The target is an HTH domain-containing protein from Erysipelotrichaceae.

Target sequence: MSRHVFTDEQIKELNNNPYVISVTPKYVNYSEEFKKLFLKDYNDGMPPIDIFKKYGFDPDLLGEQRRHNFVKRIKRQSQRLDGFKDMRKVNSGRP

Starting antibody Fv, numbered sequentially along each chain: VH: QVQLQQSGPELVKPGASVKISCKASGYTFTSYWMSWVKQRPGEGPEWIGRIKARTGILSSTGKFKDKATLTADKSSNTAYIHLSSLTSEDSAVYFCARGDVGFALAYWGQGTTLTVSS VL: DIQMTQSPASLSASVGEAVTITCRLSENVYNNLAWYQQKQGKSPQLLVYRASNLAEGVPSRFSGSGSGTQFSLKINSLQPEDFGTYYCQHVSVLPDTFGGGTKLEIK

The predicted pose of the binder on its target:
């Protein structure tokens, strides 16, 4: 877990992104839509940092550890579920 | 109050280039994306792309890859669109617009009319 | 690119009437859809973001609804200032495409 805690301005910046469900000072909850888009570009050979940039994230704001942990999670999910075929329930009840 | 003030109208010849400015005030320029939108007479808006003012990171369409270059100058709180190799198809009003929640375009410049005429 | 179809393309209505404008998309955009109003010769103005949230200063007679691939903008009790052109826009998958527009005219 990263020691970096988002400032209020950083939280507002992240919350504006359509691919973010919610943000706490320590965590970003990404949408199911973003996870699917990320995996597609990742499998097409795009470096993770460039995928984050493409979808409106500042990679330095997120930090290397958060980006790395996200990539690890996406790879595990793709191996178990053959991708993100249905993540609607994960996203639907959250602000 | 958020204001986006664009540079004045441009009349240019085919093959030329033009740079349109959008000066931002009333908010922290570096914390937001600035989008650019093209609107030809009698047509709906067409989104060109957006730039993150802090970092210069771009999200844009492939349609405008070789036509439009977006930049931002943090010291003057000004975003720019550079349009190259102009043709009559580039004649339009160009808007800057600041993204807000969901990247919805909550604040718009007044528009800059570009006329490409031989 | 996500294809967007706005309907109707034009609409005539009287002050005091209610109207509904629809936006259909070729792909699921969840709630990542915005609505704009544009007066002739002016910049667009945001009405609705994330499908159903009114932008600051927008009168409560406007409402947005829908999710996924179909969205609606409803205007209850039209006022003289509501006549103009309305656009939907998605922001889910690049490019952030606008609909073709709906021109709302006074009857």
């Amino acid at each position: 877990m990263s020691r970096h805690v988002f400032t209020d301005e950083q939280i507002k910046e992240l919350n504006n992104n359509p691919y973010v469900i919610s943000v706490t000072p320590k965590y970003v909850n990404y949408s199911e839509e973003f996870k699917k888009l990320f995996l597609k570009d990742y499998n097409d050979g795009m470096p993770p940092i460039d995928i984050f940039k493409k979808y409106g994230f500042d990679p330095d704001l997120l930090g290397e550890q958060r980006r790395h942990n996200f990539v690890k999670r996406i790879k595990r999910q793709s191996q178990r579920l053959d991708g993100f075929k249905d993540m609607r329930k994960v996203n639907s009840g959250r602000p | 109050q958020v204001q986006l003030q664009q540079s004045g109208p441009e009349l240019v010849k085919p093959g030329a280039s033009v740079k349109i400015s959008c000066k931002a005030s009333g908010y922290t320029f570096t914390s937001y994306w600035m989008s650019w939108v093209k609107q030809r007479p009698g047509e709906g808006p067409e989104w060109i792309g957006r730039i993150k003012a802090r970092t210069g990171i771009l999200s844009s369409t492939g349609k405008f890859k070789d036509k439009a270059t977006l930049t931002a100058d943090k010291s003057s709180n000004t975003a720019y669109i550079h349009l190259s190799s102009l043709t009559s198809e580039d004649s339009a009003v160009y808007f800057c617009a600041r993204g807000d929640v969901g990247f919805a375009l909550a604040y718009w410049g007044q528009g800059t009319t570009l006329t490409v005429s031989s | 690119d996500i294809q967007m179809t706005q309907s109707p393309a034009s609409l005539s209505a009287s002050v005091g009437e209610a109207v509904t404008i629809t936006c259909r998309l070729s792909e699921n955009v969840y709630n990542n859809l915005a609505w704009y109003q544009q007066k002739q010769g002016k910049s667009p103005q945001l009405l609705v973001y994330r499908a159903s949230n009114l932008a600051e200063g927008v009168p409560s007679r406007f409402s947005g609804s829908g999710s996924g691939t179909q969205f609606s903008l409803k205007i209850n009790s039209l006022q003289p200032e509501d006549f103009g052109t309305y656009y939907c826009q998605h922001v889910s998958v690049l490019p952030d495409t606008f609909g073709g527009g709906t021109k709302l005219e006074i009857k």

All structures and changes in binding described here are computed predictions, and none has been checked by experiment.

## Round 1: heavy S31 and D100

Heavy S31→Y/D100→N gives a large predicted loss. In CDR-H1, S31 hydrogen-bonds to E9 on a target helix, while D100 in CDR-H3 only grazes target N16. The mutant cannot be placed reliably on the target. Tyrosine may be too bulky for the serine's spot, or removing the aspartate's charge may unsettle CDR-H3. The starting design remains the current lead.

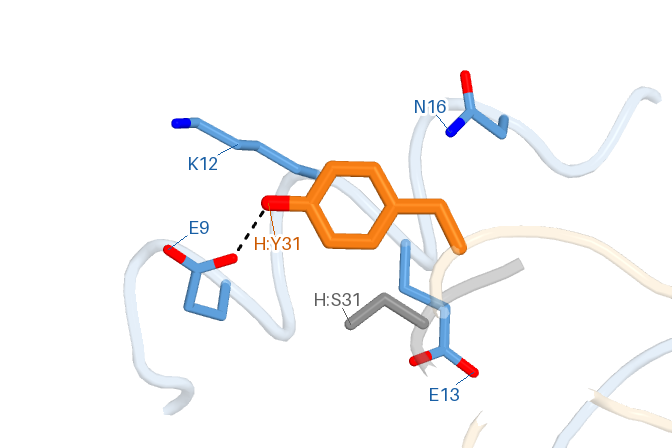
Heavy S31→Y beside target E9, K12, E13 and N16, with the old side chain gray, the new one orange and target residues blue. In every panel, a dashed line is a polar contact in that particular model; only those that persist from model to model count as bonds in the text.

## Round 2: heavy W33, R54 and F103

With heavy W33→S/R54→Y/F103→L, predicted affinity falls. Heavy W33 lies against target G56 and hydrogen-bonds to its backbone, and heavy R54 forms salt bridges with target E13 and D58. Heavy F103 covers target N16, N17, P18 and G56. The mutations remove aromatic surface and a complementary charge together, and the model finds no dependable arrangement. Any of them could be responsible, and none is kept.

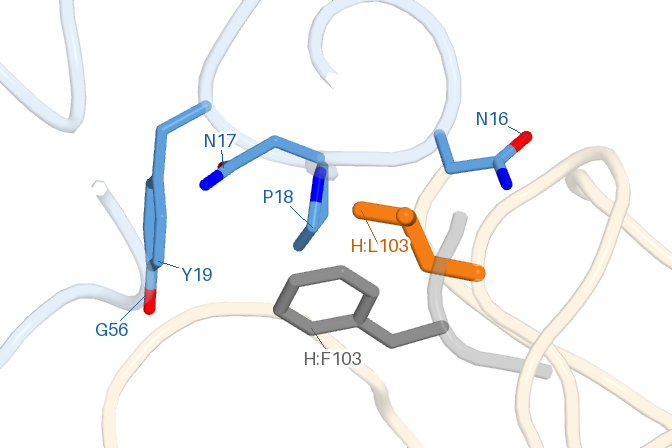
Heavy F103→L, laid onto the earlier design's pose, with target N16, N17, P18, Y19 and G56.

## Round 3: heavy Y32 and light V91

Heavy Y32→F/light V91→D is predicted to bind far worse. Phenylalanine lacks the hydroxyl that heavy Y32 can offer target K12, its hydrogen-bond partner. Light V91, in CDR-L3, brushes target P18 and Y19, where an aspartate might have to shed water with no positive charge to compensate. Both explanations are tentative because the mutant's position is uncertain. The current lead stands.

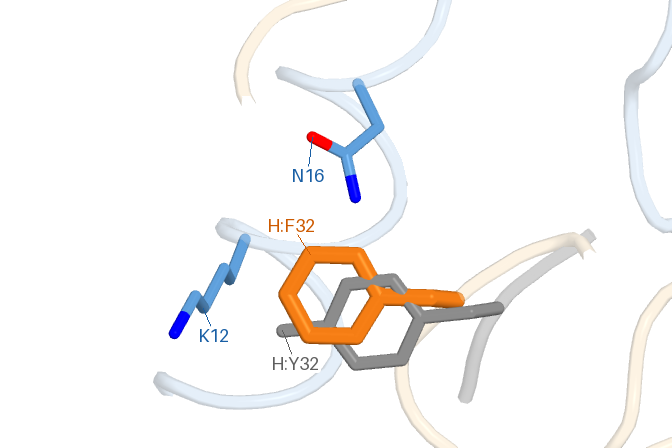
Heavy Y32→F near target K12 and N16.

## Round 4: heavy I57 and F103, light N32

Predicted affinity falls sharply with heavy I57→E/heavy F103→G/light N32→K. In the current lead, heavy I57 rests against target K53, light N32 hydrogen-bonds to target E33, and heavy F103 bonds main chain to main chain with target N16. Lysine near an acid and glutamate near a base look attractive, yet no credible complex emerges. Losing the phenyl ring and loosening CDR-H3 with glycine is one plausible cause. The set is dropped.

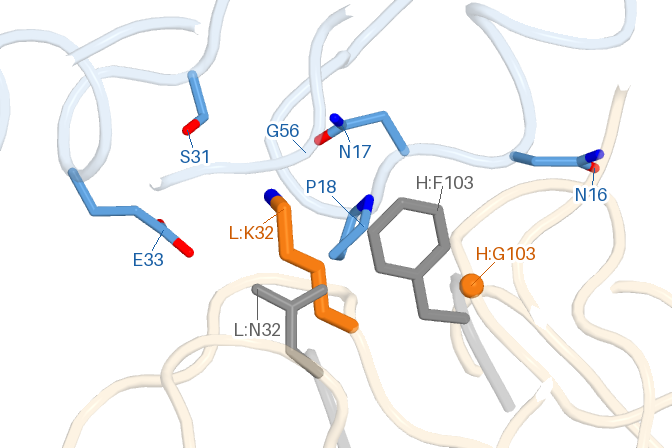
Heavy F103→G/light N32→K with target N16, N17, P18, S31, E33 and G56.

## Round 5: heavy V101, light Y30 and N32

Heavy V101→T/light Y30→H/light N32→H is predicted to improve binding. Where heavy V101 only skimmed target N16, the threonine hydrogen-bonds to it through its own backbone. In CDR-L1, H30 leans on target E33 as the tyrosine did. Light H32 retains the hydrogen bond to that glutamate and adds close contact with target P18, Y19 and E33.

Histidine plausibly suits this spot by combining asparagine's hydrogen bonding with a flat ring, although the gain cannot be assigned to one mutation. All three enter the current lead.

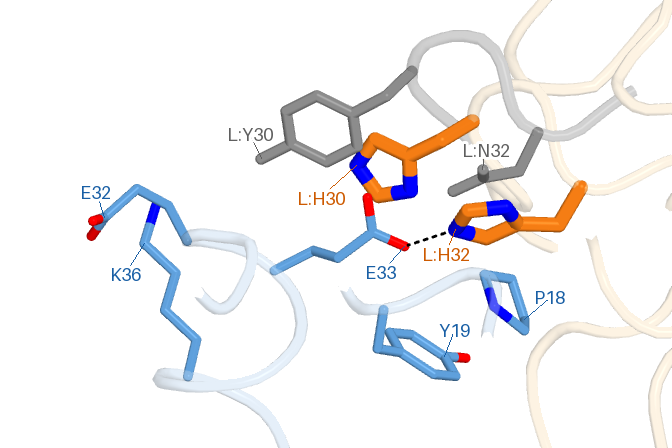
Light Y30→H/N32→H with target P18, Y19, E32, E33 and K36.

## Round 6: heavy T28 and light R50

Heavy T28→Y/light R50→H is predicted to impair binding severely. Heavy T28 sits against target E9, and light R50 reaches from CDR-L2 to hydrogen-bond with the backbone of target N15. Histidine is shorter and mostly neutral, so it may not span that gap, while tyrosine may crowd the target helix. No trustworthy pose is available to distinguish these ideas, and neither mutation goes forward.

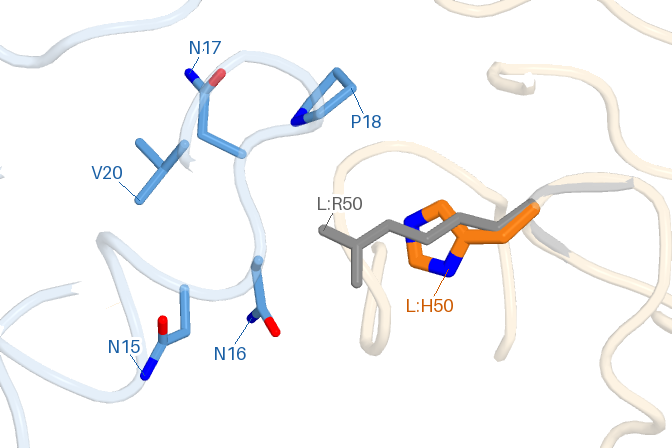
Light R50→H, superposed on the earlier design's pose, with target N15, N16, N17, P18 and V20.

## Round 7: heavy S31 and R50

A large predicted loss follows heavy S31→I/R50→Q. Heavy S31 nestles against target E9 and hydrogen-bonds to it, whereas isoleucine would present a branched hydrocarbon to the acid. Heavy R50, in CDR-H2, makes only glancing contact with target K54 and G56, but might support neighbouring binder side chains. The new contacts cannot be modelled with confidence, and the current lead is unchanged.

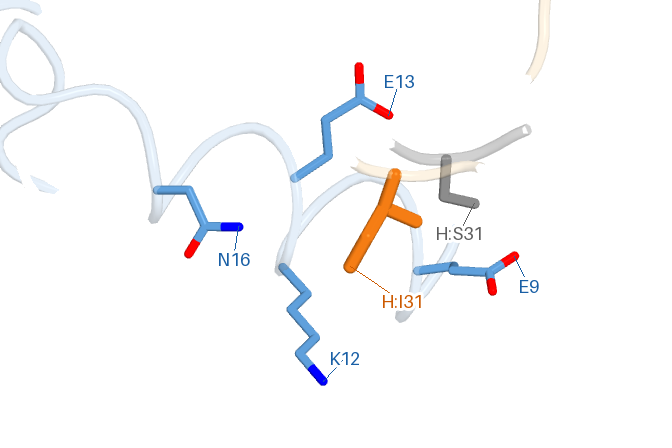
Heavy S31→I beside target E9, K12, E13 and N16.

## Round 8: heavy T101

Predicted affinity rises with heavy T101→I. Both threonine and isoleucine hydrogen-bond to target N16 through their own backbone, so the contacts do not explain the gain. This single mutation does suggest that the threonine hydroxyl is dispensable. Valine, threonine and isoleucine are all β-branched, and the largest may simply support CDR-H3 better. Heavy I101 joins the current lead.

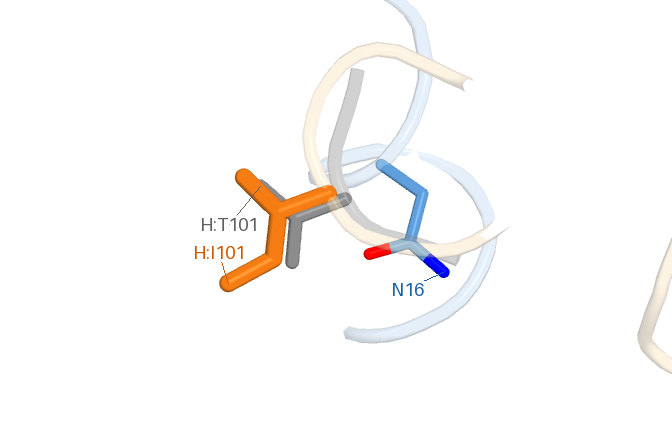
Heavy T101→I next to target N16.

## Round 9: heavy S31 and I57

The heavy S31→G/I57→V mutant is predicted to bind much worse. Glycine gives up the serine's hydrogen bond to target E9 and scarcely reaches target E13. Valine keeps the isoleucine's contact with target K53 and also meets target P59. Elsewhere, hydrogen bonds disappear between heavy T28 and target E9 and between heavy I101 and target N16. Small truncations may thus shift how the heavy chain sits. The pair is discarded.

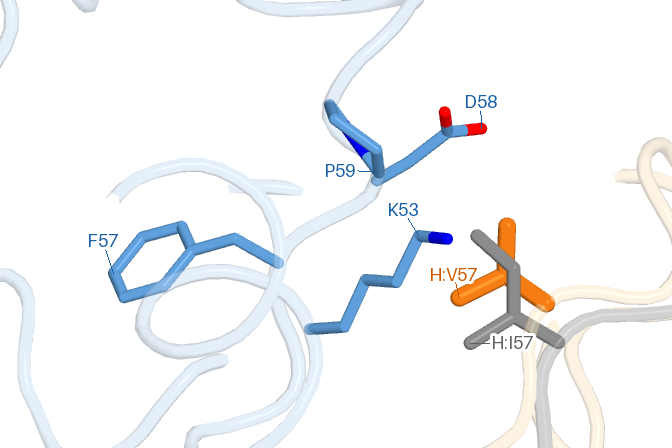
Heavy I57→V with target K53, F57, D58 and P59.

## Round 10: light V93

Light V93→W leaves predicted affinity essentially unchanged. The valine, in CDR-L3, touches target L37. Tryptophan instead spreads over target K54, Y55 and G56 and hydrogen-bonds to the K54 backbone, while light H30 gains a hydrogen bond to target E33. Perhaps the cost of accommodating the indole and leaving L37 offsets the added contact. The current lead keeps its valine.

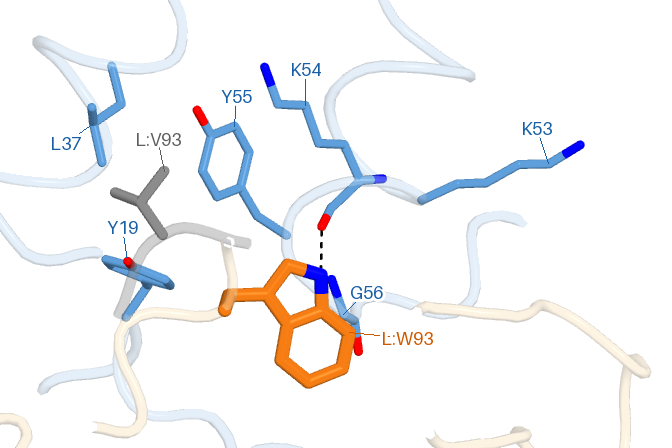
Light V93→W among target Y19, L37, K53, K54, Y55 and G56.

## Round 11: heavy R50, S59 and F103

With heavy R50→F/S59→F/F103→H, predicted affinity falls steeply. Heavy R50 has no persistent target partner and heavy S59 just brushes target K54, so phenylalanines there could crowd CDR-H2 for little return. Histidine preserves a ring at heavy 103, but a smaller, more polar one that may cover target N16 to P18 and G56 less well. The mutant has no well-defined binding mode and is set aside.

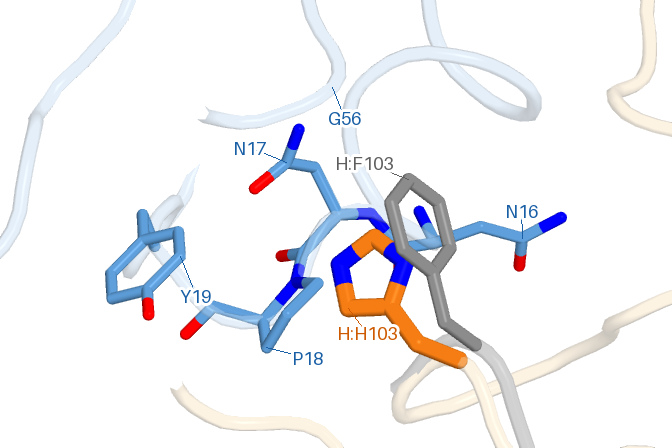
Heavy F103→H, placed on the earlier design's pose, with target N16, N17, P18, Y19 and G56.

## Round 12: heavy W33 and D100, light H30

Heavy W33→F/heavy D100→E/light H30→S brings a large predicted loss. Phenylalanine lacks the indole NH with which heavy W33 probably bonds to the target G56 backbone. Glutamate lengthens a side chain at the fringe of target N16, and serine removes the ring resting on target E33. The complex is too uncertain to show which matters most, and the current lead stays as it is.

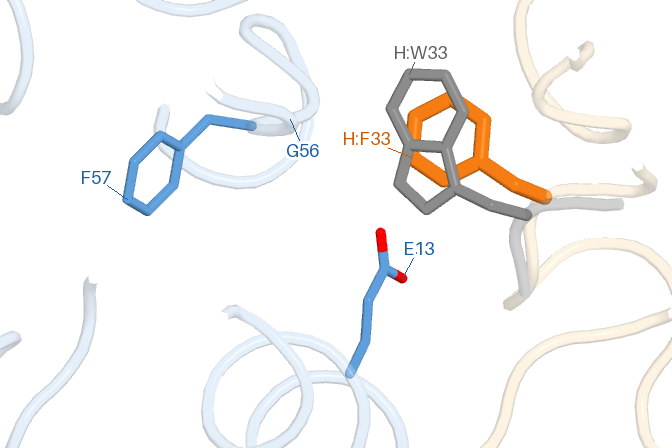
Heavy W33→F near target E13, G56 and F57.

## Round 13: light L94 and P95

Light L94→I/P95→A yields a predicted gain. Light L94 hardly meets target K54, whereas isoleucine settles against both K54 and Y55 on that helix. Neither proline nor alanine at light 95 makes lasting target contact. Neighbouring light V93 now engages target P18, Y19 and Y55, while heavy F103 loses contact with target G56.

Replacing proline may let CDR-L3 relax toward the target, or isoleucine's shape may fit better. Both mutations pass into the current lead.

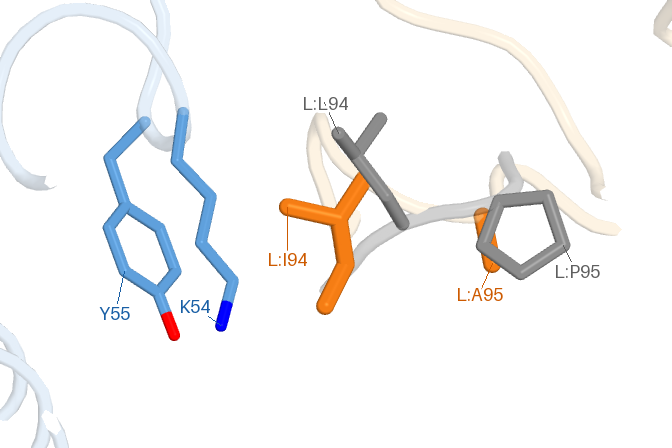
Light L94→I/P95→A with target K54 and Y55.

## Round 14: heavy T28

Heavy T28→N is predicted to bind about as well as the current lead. Threonine both hydrogen-bonds to target E9 and lies against it, while asparagine keeps just the bond. A small polar donor therefore seems sufficient at this CDR-H1 position. The threonine is retained.

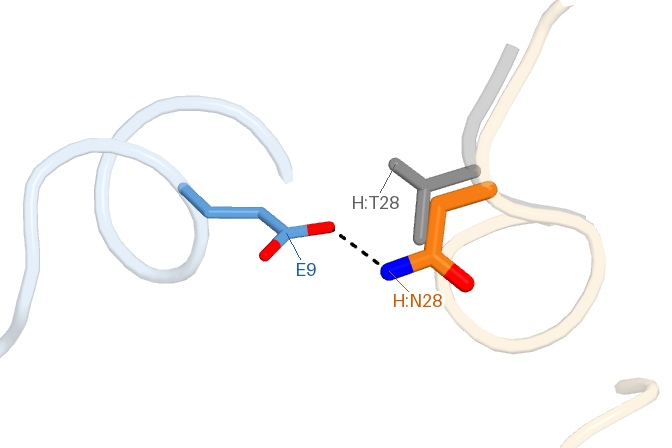
Heavy T28→N beside target E9.

## Round 15: heavy G102 and light I94

Heavy G102→E/light I94→R is predicted to impair binding greatly. Heavy G102 bonds backbone to backbone with target N16, a close approach that may leave no room for glutamate. Arginine would replace the nonpolar contact of light I94 with target K54 and Y55, bringing positive charge beside the lysine. Either could explain why the model cannot seat this mutant convincingly. Neither is adopted.

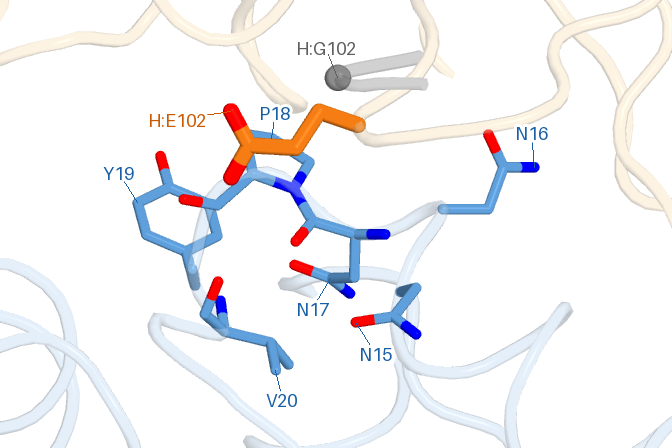
Heavy G102→E with target N15, N16, N17, P18, Y19 and V20.

## Round 16: heavy S31

Predicted affinity holds roughly steady with heavy S31→G. As in round 9, the hydrogen bond to target E9 gives way to faint contact with target E13, so that bond appears dispensable here. This points to heavy I57→V, or the combination, in that earlier loss, although CDR-L3 has since changed. The losses with tyrosine and isoleucine at heavy 31 more likely reflect bulk or the accompanying mutations. The serine stays.

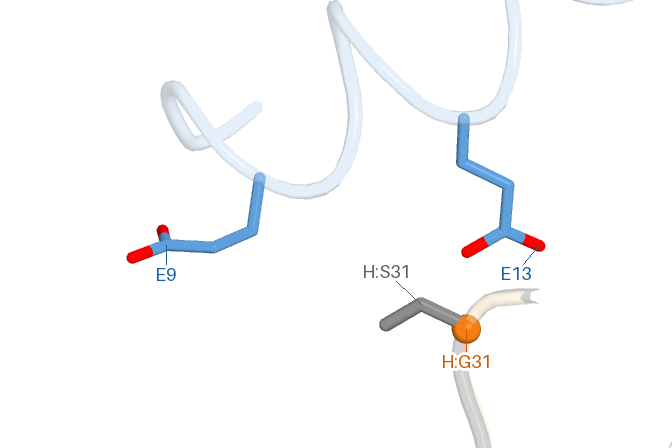
Heavy S31→G near target E9 and E13.

## What the target wants

The best design is the lead from round 13, predicted to bind far better than the start. It carries heavy V101→I and light Y30→H/N32→H/L94→I/P95→A, and its interface is modelled with confidence.

Final sequence: VH: QVQLQQSGPELVKPGASVKISCKASGYTFTSYWMSWVKQRPGEGPEWIGRIKARTGILSSTGKFKDKATLTADKSSNTAYIHLSSLTSEDSAVYFCARGDIGFALAYWGQGTTLTVSS VL: DIQMTQSPASLSASVGEAVTITCRLSENVHNHLAWYQQKQGKSPQLLVYRASNLAEGVPSRFSGSGSGTQFSLKINSLQPEDFGTYYCQHVSVIADTFGGGTKLEIK

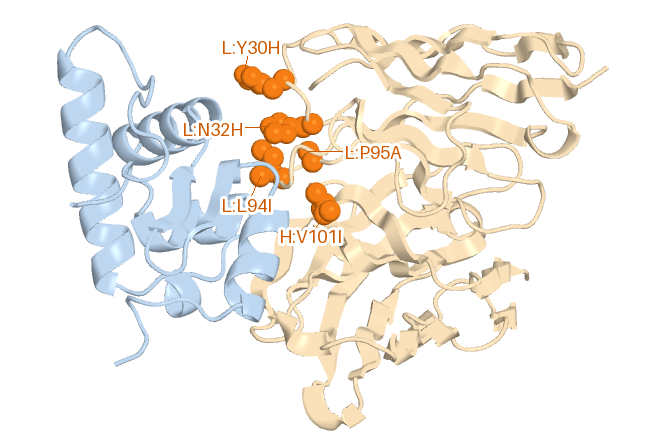
The whole final complex, with the target pale blue, the binder pale orange and side chains that differ from the start as orange spheres.

The predictions favor a CDR-H3 whose backbone hydrogen-bonds to target N16, with isoleucine at heavy 101, glycine at 102 and phenylalanine at 103 covering target N16 to P18. Around it, heavy W33 holds the target G56 backbone, heavy K52 and R54 pair with target E13, R54 also reaches target D58, and heavy I57 rests on target K53. Small residues suit heavy 28 and 31 near target E9, with some latitude.

On the light chain, they favor histidines at 30 and 32 against target E33, and arginine at 50 reaching the backbone of target N15 and N17. Branched nonpolar side chains at light 93 and 94, followed by alanine, suit the surface formed by target P18, Y19, K54 and Y55.

They disfavor shrinking heavy W33, I57 or F103, replacing heavy R54 or light R50, adding bulk at heavy 28 or 31, and putting charge at heavy 102 or light 91 or 94. Each of these warnings comes from combined mutations, so the blame on any one position remains an inference.